The surface of toxin HicA, from Eubacteriales, that our nanobody covers is made of helices and their neighbouring loops, with hydrophobic side chains lying beside polar and charged ones. Every structure and every effect on binding here comes from a computer prediction, not from a laboratory test.

Here is the target: MSTFIKFLLRLCRGPISNDISFDDMSRFLKSIGCSMRKKSGGSHRHFKHPDYEKTITLMENTAIRRYQINDVRELLEHLDMCPEEEE

And here is the starting nanobody: QVQLQESGGGLVQAGGSLRLSCAASGNILFIYLAGWYRQAPGKEREFVAGIYFSGRTDYADSVKGRFTISRDNAKNTVYLQMNSLKPEDTAVYYCAVRALLYESPDSWNDYWGQGTQVTVSS

Modelled complex:
């Protein structure tokens, strides 16, 4: 199982982790087709997927928070990237 | 590099069944979407069936209820079970995948097989 798939499945299910870095999440979101924008001079980074209406907002150089992981999980489920699991 | 190897085509009488397989090999990180297309002589290539990594499936109206697509993610293999075959199902069947590779993890790429002939006689 590739490192990409392991990261993906971790986001799709299981307990929300507090050890996911901005860099890891940013790389993952770009891999699945998101583009990143800086709209201000602050640490906010906006990720947009062409097939999803909502914007994912992360904070550069900070740990990814629980609500942000939930936002990404919703995106992944919308894209049909989360398999039915857990037996 | 990704290589798609189709198998399972052939000649079958109307009402019969065939099972197509598509084995994907290469430096694959992730197959997001896999599917089957077909092209009969003198016609445009048309969508037959598709399956997402989630397991969600889509079918062309002409094959619903007769064809079933599935995938084995551990083997990077996609299957098409074709039942109740009709002469109008005669075509070259192409496997296609949308995937990420280790050497290009930021770029989706579409890959196609060389096709396998399915012939359904009356």
């Amino acid at each position: 199982m590739s490192t990409f798939i392991k990261f993906l499945l971790r986001l799709c299910r299981g307990p929300i982790s507090n050890d996911i870095s901005f860099d890891d999440m940013s790389r993952f979101l770009k891999s699945i087709g998101c583009s990143m924008r800086k709209k201000s001079g602050g640490s906010h980074r906006h990720f947009k997927h062409p097939d999803y209406e909502k914007t994912i907002t992360l904070m550069e150089n900070t740990a990814i928070r629980r609500y942000q992981i939930n936002d990404v999980r919703e995106l992944l489920e919308h894209l049909d990237m989360c398999p039915e699991e857990e037996e | 590099q990704v290589q798609l190897q189709e198998s399972g085509g052939g000649l079958v009488q109307a009402g019969g069944s065939l099972r197509l397989s598509c084995a994907a090999s290469g430096n694959i990180l992730f197959i997001y979407l896999a599917g089957w297309y077909r092209q009969a002589p003198g016609k445009e290539r048309e969508f037959v069936a598709g399956i997402y990594f989630s397991g969600r499936t889509d079918y062309a109206d002409s094959v619903k209820g007769r064809f079933t697509i599935s995938r084995d993610n551990a083997k990077n293999t996609v299957y098409l079970q074709m039942n109740s075959l009709k002469p109008e199902d005669t075509a070259v069947y192409y496997c296609a995948v949308r995937a990420l590779l280790y050497e290009s993890p930021d770029s989706w790429n579409d890959y196609w097989g060389q096709g396998t002939q399915v012939t359904v006689s009356s």

Residues are numbered sequentially along each chain, without an antibody numbering scheme. Each step mutates the nanobody and is compared with the parent sequence, the best design up to that point.

## Step 1: Tyr32Phe

We begin in CDR1, where Tyr32 hydrogen-bonds to the target's Leu79 backbone and rests against its Met81. Tyr32Phe is predicted to be harmful. No reliable pose emerges, but phenylalanine lacks the hydroxyl, so that hydrogen bond probably matters.

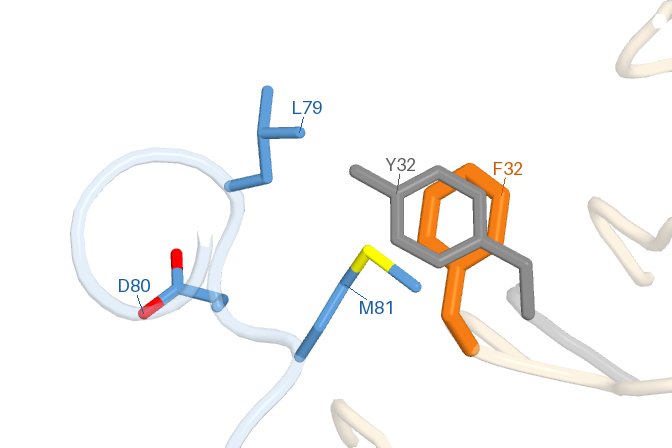
Tyr32Phe beside target Leu79, Asp80 and Met81, with the old side chain gray, the new one orange and target residues blue. Here and below, any dashes link polar atoms that lie close in one sampled model; the text goes by what most predictions agree on, which may be fewer bonds.

## Step 2: Ser54Arg

Ser54, in CDR2, hydrogen-bonds to both the backbone and the side chain of target Asp80. Ser54Arg brings a large predicted loss, and the complex cannot be modelled with confidence. Arginine could pair with an aspartate, but is probably too bulky for this close fit.

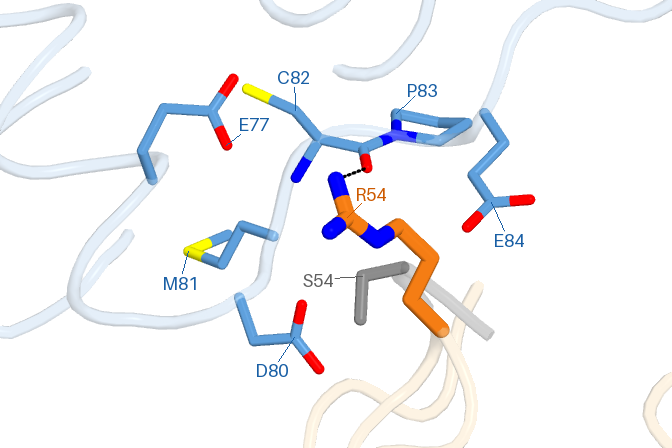
Ser54Arg near target Asp80, Met81 and Pro83.

## Step 3: Leu29Ile

Leu29, in CDR1, lies against target Phe4, and its backbone hydrogen-bonds to target Ser2. Leu29Ile comes out ahead in the prediction and becomes the parent sequence. The contacts are the same, so they leave the gain unexplained.

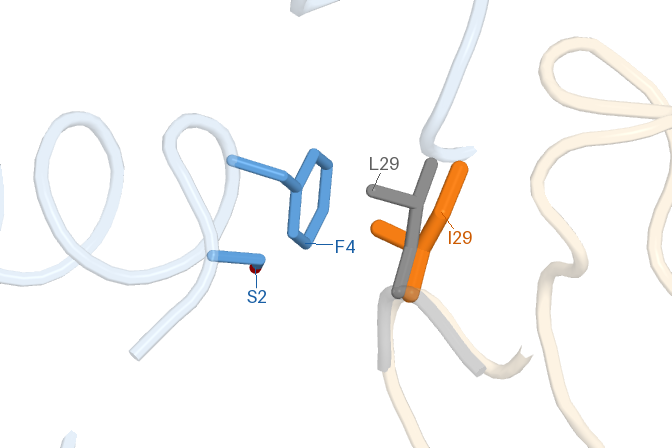
Leu29Ile with target Ser2 and Phe4.

## Step 4: Asp106Gly

Over in CDR3, Asp106 only grazes the target's Lys30 and Ser31. Asp106Gly is predicted to be harmless, but is not kept. Gly106 makes a backbone hydrogen bond with target Ser31 while the binder's Pro105 loses its own, apparently an even trade.

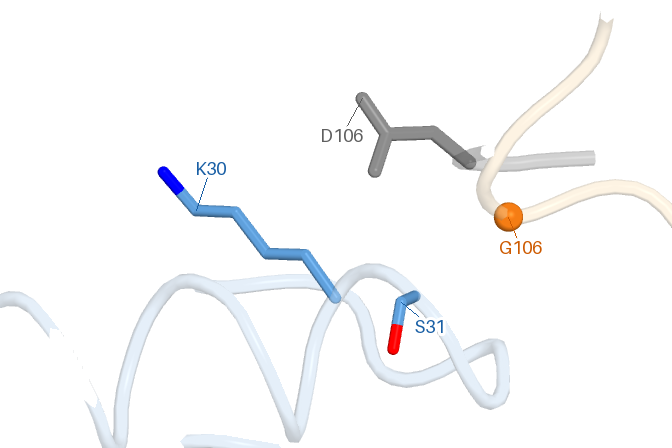
Asp106Gly beside target Lys30 and Ser31.

## Step 5: Phe30Lys/Phe53Tyr/Leu100Ser

Now three mutations together. Phe30 in CDR1 contacts target Phe4, Ile5, Leu8 and Met81; Phe53 in CDR2 meets target Leu8 and Pro83; Leu100 in CDR3 touches target Phe4 and Ser31. The variant falls far behind in the prediction, with no dependable pose. Polar groups likely suit this greasy patch poorly, though we cannot single out one mutation.

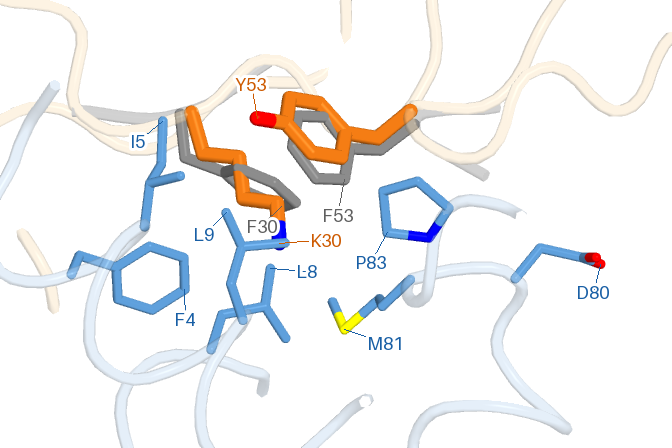
Phe53Tyr and Phe30Lys, laid onto the earlier design's pose, near target Phe4, Ile5, Leu8, Met81 and Pro83.

## Step 6: Ile29Leu/Tyr32Leu/Pro105Leu

Each old residue makes a hydrogen bond to the target: Ile29 to Ser2, Tyr32 to Leu79, and Pro105 to Ser31. Putting leucine at all three is predicted to impair binding severely. Those bonds vanish. Leu29 still meets target Phe4, but the other two leucines hardly reach the surface, which suggests several anchors loosening together.

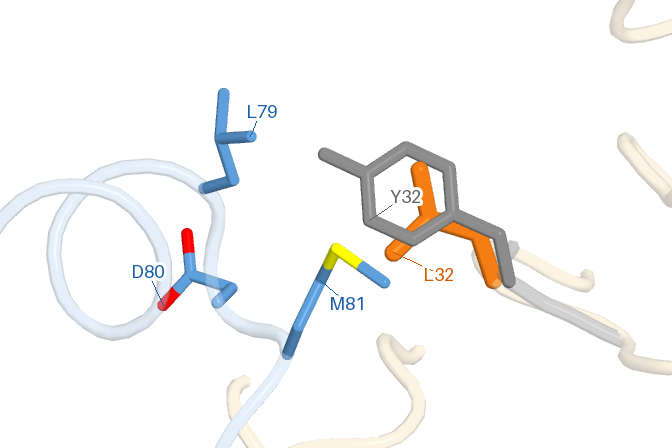
Tyr32Leu beside target Leu79, Asp80 and Met81.

## Step 7: Ile29Leu/Tyr52Lys/Asp106Gly

Ile29 sits at target Ser2 and Phe4, Tyr52 in CDR2 leans on target Asp80, and Asp106 brushes target Lys30 and Ser31. We get a large predicted loss and no trustworthy pose. Losing the tyrosine ring is a plausible cause, but this step also undoes the earlier gain at position 29.

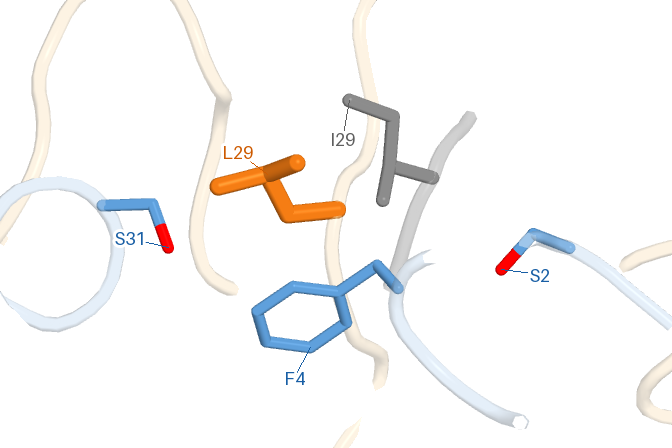
Ile29Leu near target Ser2, Phe4 and Ser31.

## Step 8: Tyr32Gln

In the parent sequence, Tyr32 bonds to the target's Leu79 backbone and packs against its Leu79 and Met81. Tyr32Gln comes out behind in the prediction. Glutamine keeps the bond but gives up the packing. The binder's Phe53 gains target Met81, yet Phe30 loses target Ile5 and Pro105 its bond to target Ser31, perhaps a poor exchange overall.

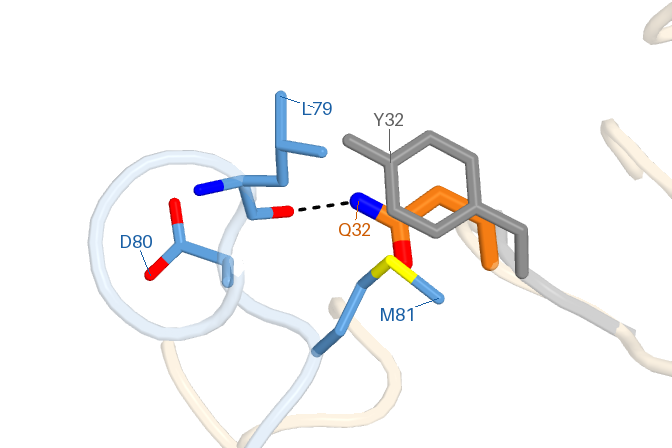
Tyr32Gln with target Leu79, Asp80 and Met81.

## Step 9: Tyr32Asp/Tyr52Phe/Pro105Asp

On the target, Tyr32 holds Leu79 and Met81, Tyr52 touches Asp80, and Pro105 bonds to Ser31. This combination is predicted to be very harmful, and its pose is uncertain. One possible contributor is that aspartate cannot normally donate a hydrogen bond to the Leu79 backbone.

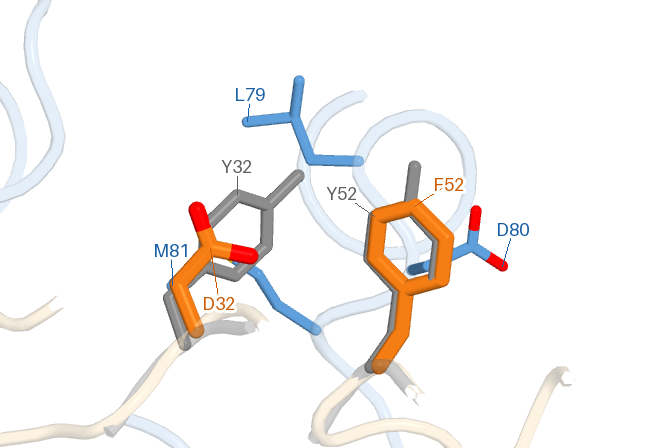
Tyr32Asp and Tyr52Phe near target Leu79, Asp80 and Met81.

## Step 10: Glu103Asp/Ser104Asn/Asp106Gly

In CDR3, Glu103 and Ser104 have no lasting target contact, and Asp106 just skims target Lys30 and Ser31. The prediction is essentially unchanged, so the parent sequence stays. The new residues are equally detached, which may explain the tolerance, although Pro105 loses its bond to target Ser31.

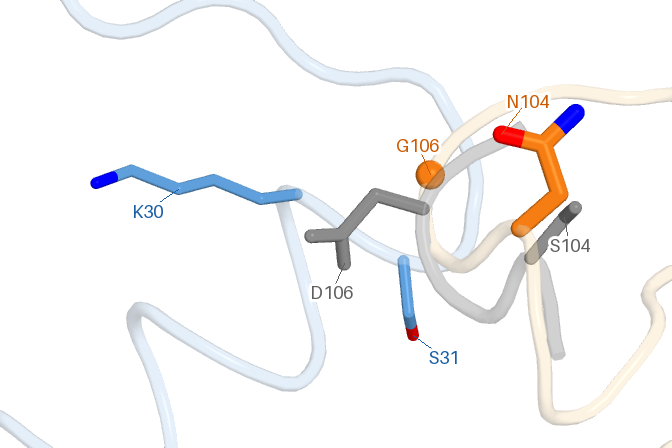
Asp106Gly and Ser104Asn near target Lys30 and Ser31.

## Step 11: Tyr32Gln/Glu103Asp/Asp106Gly

Tyr32 engages target Leu79 and Met81, Glu103 has no steady partner, and Asp106 grazes target Lys30 and Ser31. Together these mutations give a predicted gain, and all three carry forward.

Gln32 keeps the bond to target Leu79, and Gly106 bonds backbone to backbone with target Ser31. The binder's Phe53 gains target Met81 and Leu100 gains target Ile32, while Ile29 and Pro105 lose their hydrogen bonds. Since glutamine alone was a predicted loss, the benefit seems to depend on the combination.

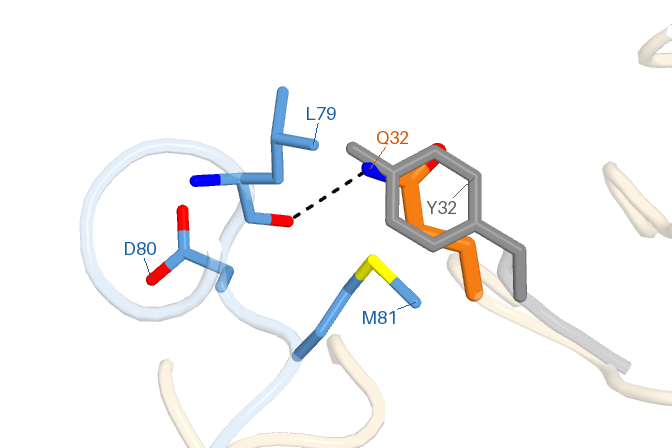
Tyr32Gln beside target Leu79, Asp80 and Met81.

## Step 12: Ile29Asp

Ile29 now touches only target Phe4. Ile29Asp makes little difference to the prediction and is not adopted. Aspartate retains that contact and restores the backbone bond to target Ser2, while Pro105 settles against target Ser31. These additions may offset the lost hydrophobicity.

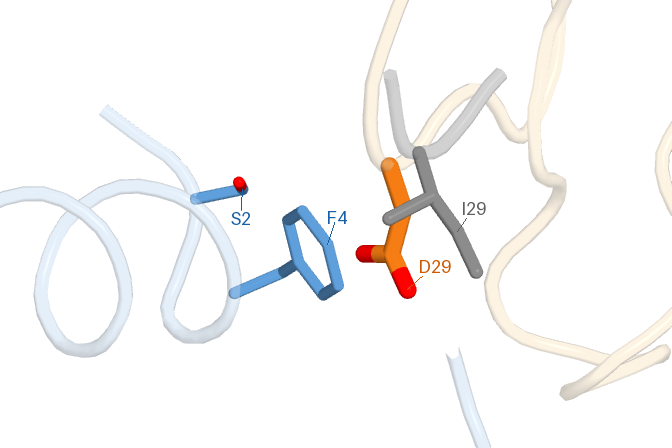
Ile29Asp with target Ser2 and Phe4.

## Step 13: Tyr52Pro

Tyr52 rests on target Asp80. Tyr52Pro is predicted to impair binding. Proline still touches Asp80, but the binder's Ser54 loses a hydrogen bond to it, perhaps because proline distorts CDR2.

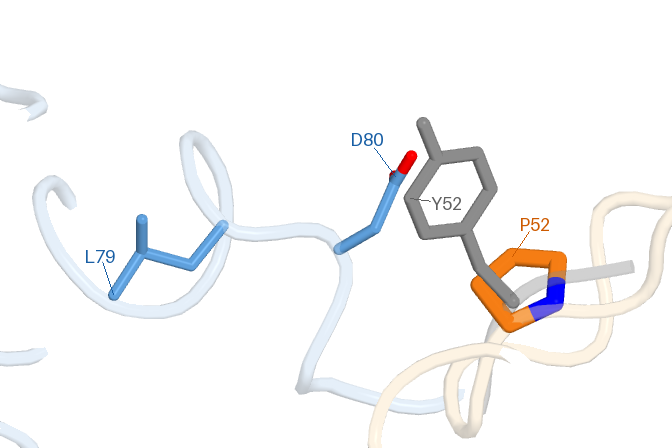
Tyr52Pro beside target Leu79 and Asp80.

## Step 14: Gln32Tyr

Gln32 hydrogen-bonds to the target's Leu79 backbone. Restoring tyrosine is a predicted loss. The ring keeps the bond and again packs against target Leu79 and Met81, but Leu100 loses target Ile32. Alongside Asp103 and Gly106, then, glutamine is favored, possibly because it lets CDR3 sit closer.

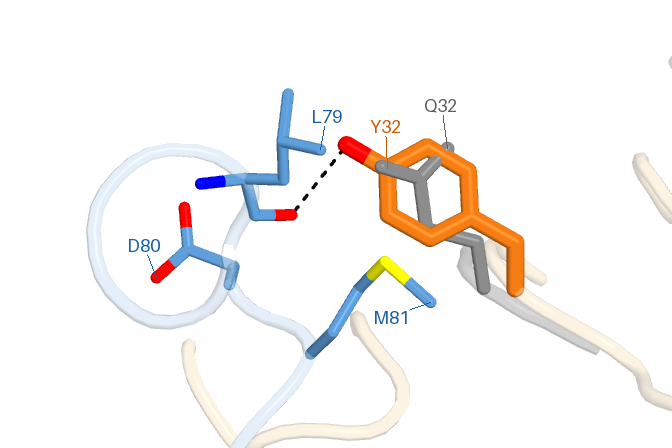
Gln32Tyr with target Leu79, Asp80 and Met81.

## Step 15: Ser54Trp

Ser54 is hydrogen-bonded closely to target Asp80. Ser54Trp comes out far behind in the prediction. Tryptophan leaves Asp80, bonds to the target's Met81 backbone and lies on its Cys82 and Pro83, while the binder's Phe53 loses Met81 and Pro83. As with arginine, bulk seems to be the trouble.

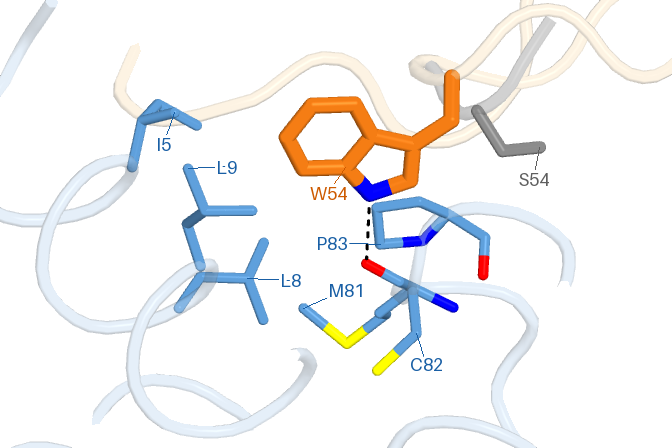
Ser54Trp, with the old binder laid onto the new pose, near target Met81, Cys82 and Pro83.

## Step 16: Trp108Lys

Trp108, in CDR3, hydrogen-bonds to the target's Ile32 backbone and covers its Ile32 and Met81. Trp108Lys is predicted to be very harmful. Lysine finds a salt bridge with target Asp51, but the ring's contacts disappear, as do hydrogen bonds from Gln32 to target Leu79 and Ser54 to target Asp80. An ion pair apparently cannot replace that broad support.

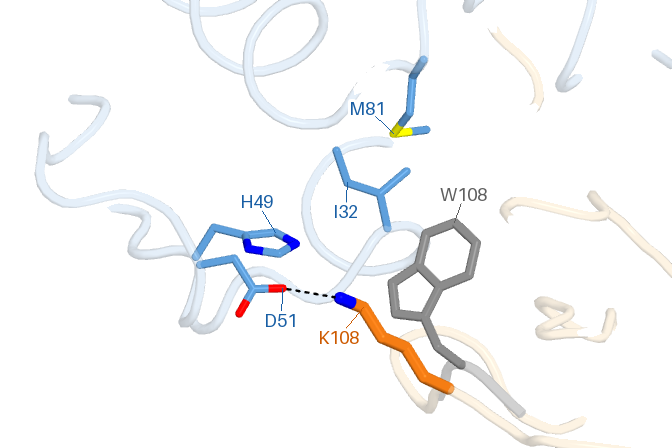
Trp108Lys among target Ile32, His49, Asp51 and Met81.

## Step 17: Tyr52His/Ser54Lys/Gly106Ser

Tyr52 and Ser54 both engage target Asp80, and Gly106 bonds to the target's Ser31 backbone. The predicted loss is large, with no convincing pose. Lysine fits the pattern of oversized residues at position 54, though the other mutations may contribute.

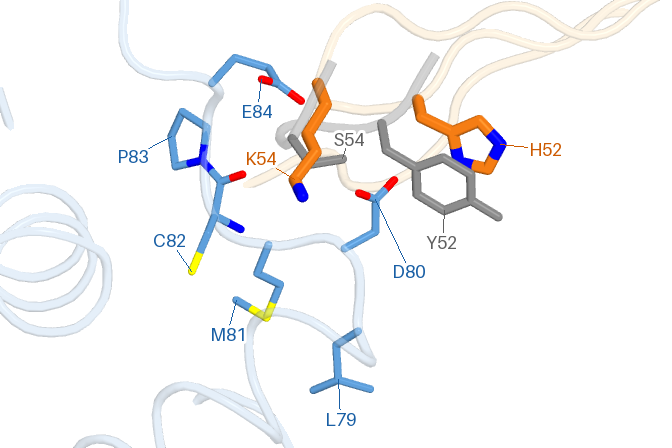
Ser54Lys and Tyr52His near target Leu79, Asp80 and Met81.

## Step 18: Ala34Met

Ala34, in CDR1, makes no steady contact with the target. Ala34Met is predicted to be helpful and joins the parent sequence. Methionine makes no such contact either, so the interface offers no explanation; better packing within the nanobody is one guess.

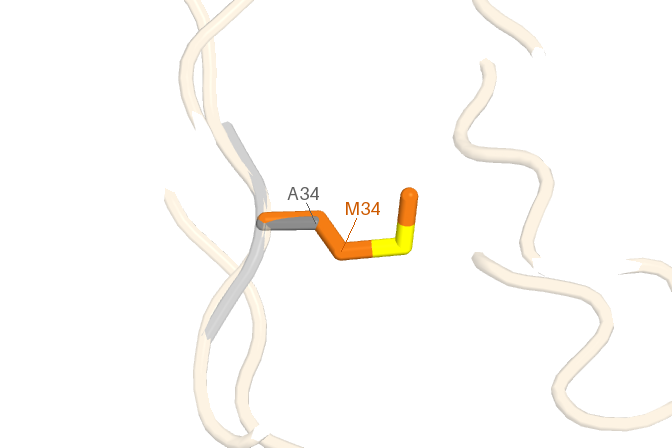
Ala34Met, with no target residue close enough to be drawn.

## Step 19: Gly55Ser/Arg56Phe/Leu100Phe

In CDR2, Gly55 has no steady partner and Arg56 forms a salt bridge with target Asp80; in CDR3, Leu100 contacts target Ile32. These mutations are predicted to impair binding badly, and no pose is dependable. Phenylalanine cannot make that salt bridge, but crowding at position 55 or 100 could also be responsible.

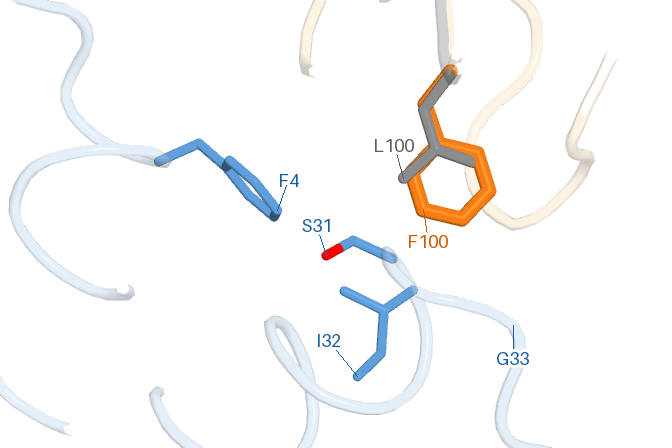
Leu100Phe near target Phe4, Ser31, Ile32 and Gly33.

## What this target wants

The best design comes from step 18 and carries Leu29Ile/Tyr32Gln/Ala34Met/Glu103Asp/Asp106Gly. It finishes far ahead of the start in the prediction, with a confidently modelled interface.

Here is its sequence: QVQLQESGGGLVQAGGSLRLSCAASGNIIFIQLMGWYRQAPGKEREFVAGIYFSGRTDYADSVKGRFTISRDNAKNTVYLQMNSLKPEDTAVYYCAVRALLYDSPGSWNDYWGQGTQVTVSS

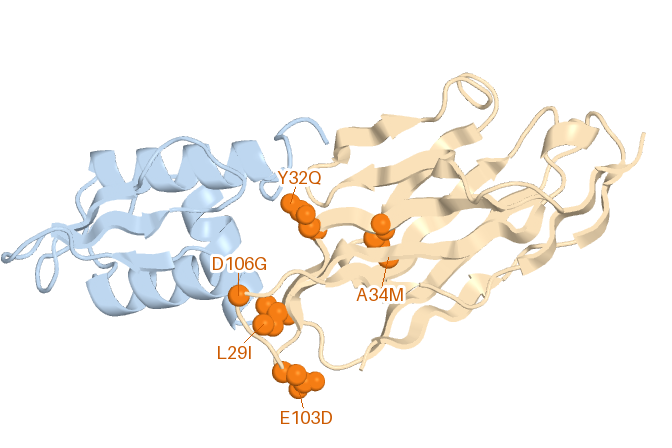
The final complex, with the target pale blue, the binder pale orange and side chains that differ from the start as orange spheres.

The predictions favor hydrophobic cover: binder Phe30 and Phe53 over the target's Phe4, Ile5, Leu8, Met81 and Pro83, and binder Leu100 and Trp108 on its Ile32. Of these four, only Trp108 is tested alone. Around target Asp80, they favor a small hydrogen-bonding serine at binder position 54, flanked by Tyr52 and the positively charged Arg56.

At binder position 32, they favor a donor to the target's Leu79 backbone, with glutamine preferred when Asp103 and Gly106 accompany it. Gly106 meets the target's Ser31 backbone. Isoleucine suits binder position 29, though aspartate is tolerated, and methionine at 34 appears to help indirectly.

What the predictions disfavor in the binder is bulk at 54, proline at 52, losing the donor at 32, and exchanging aromatic cover for charge.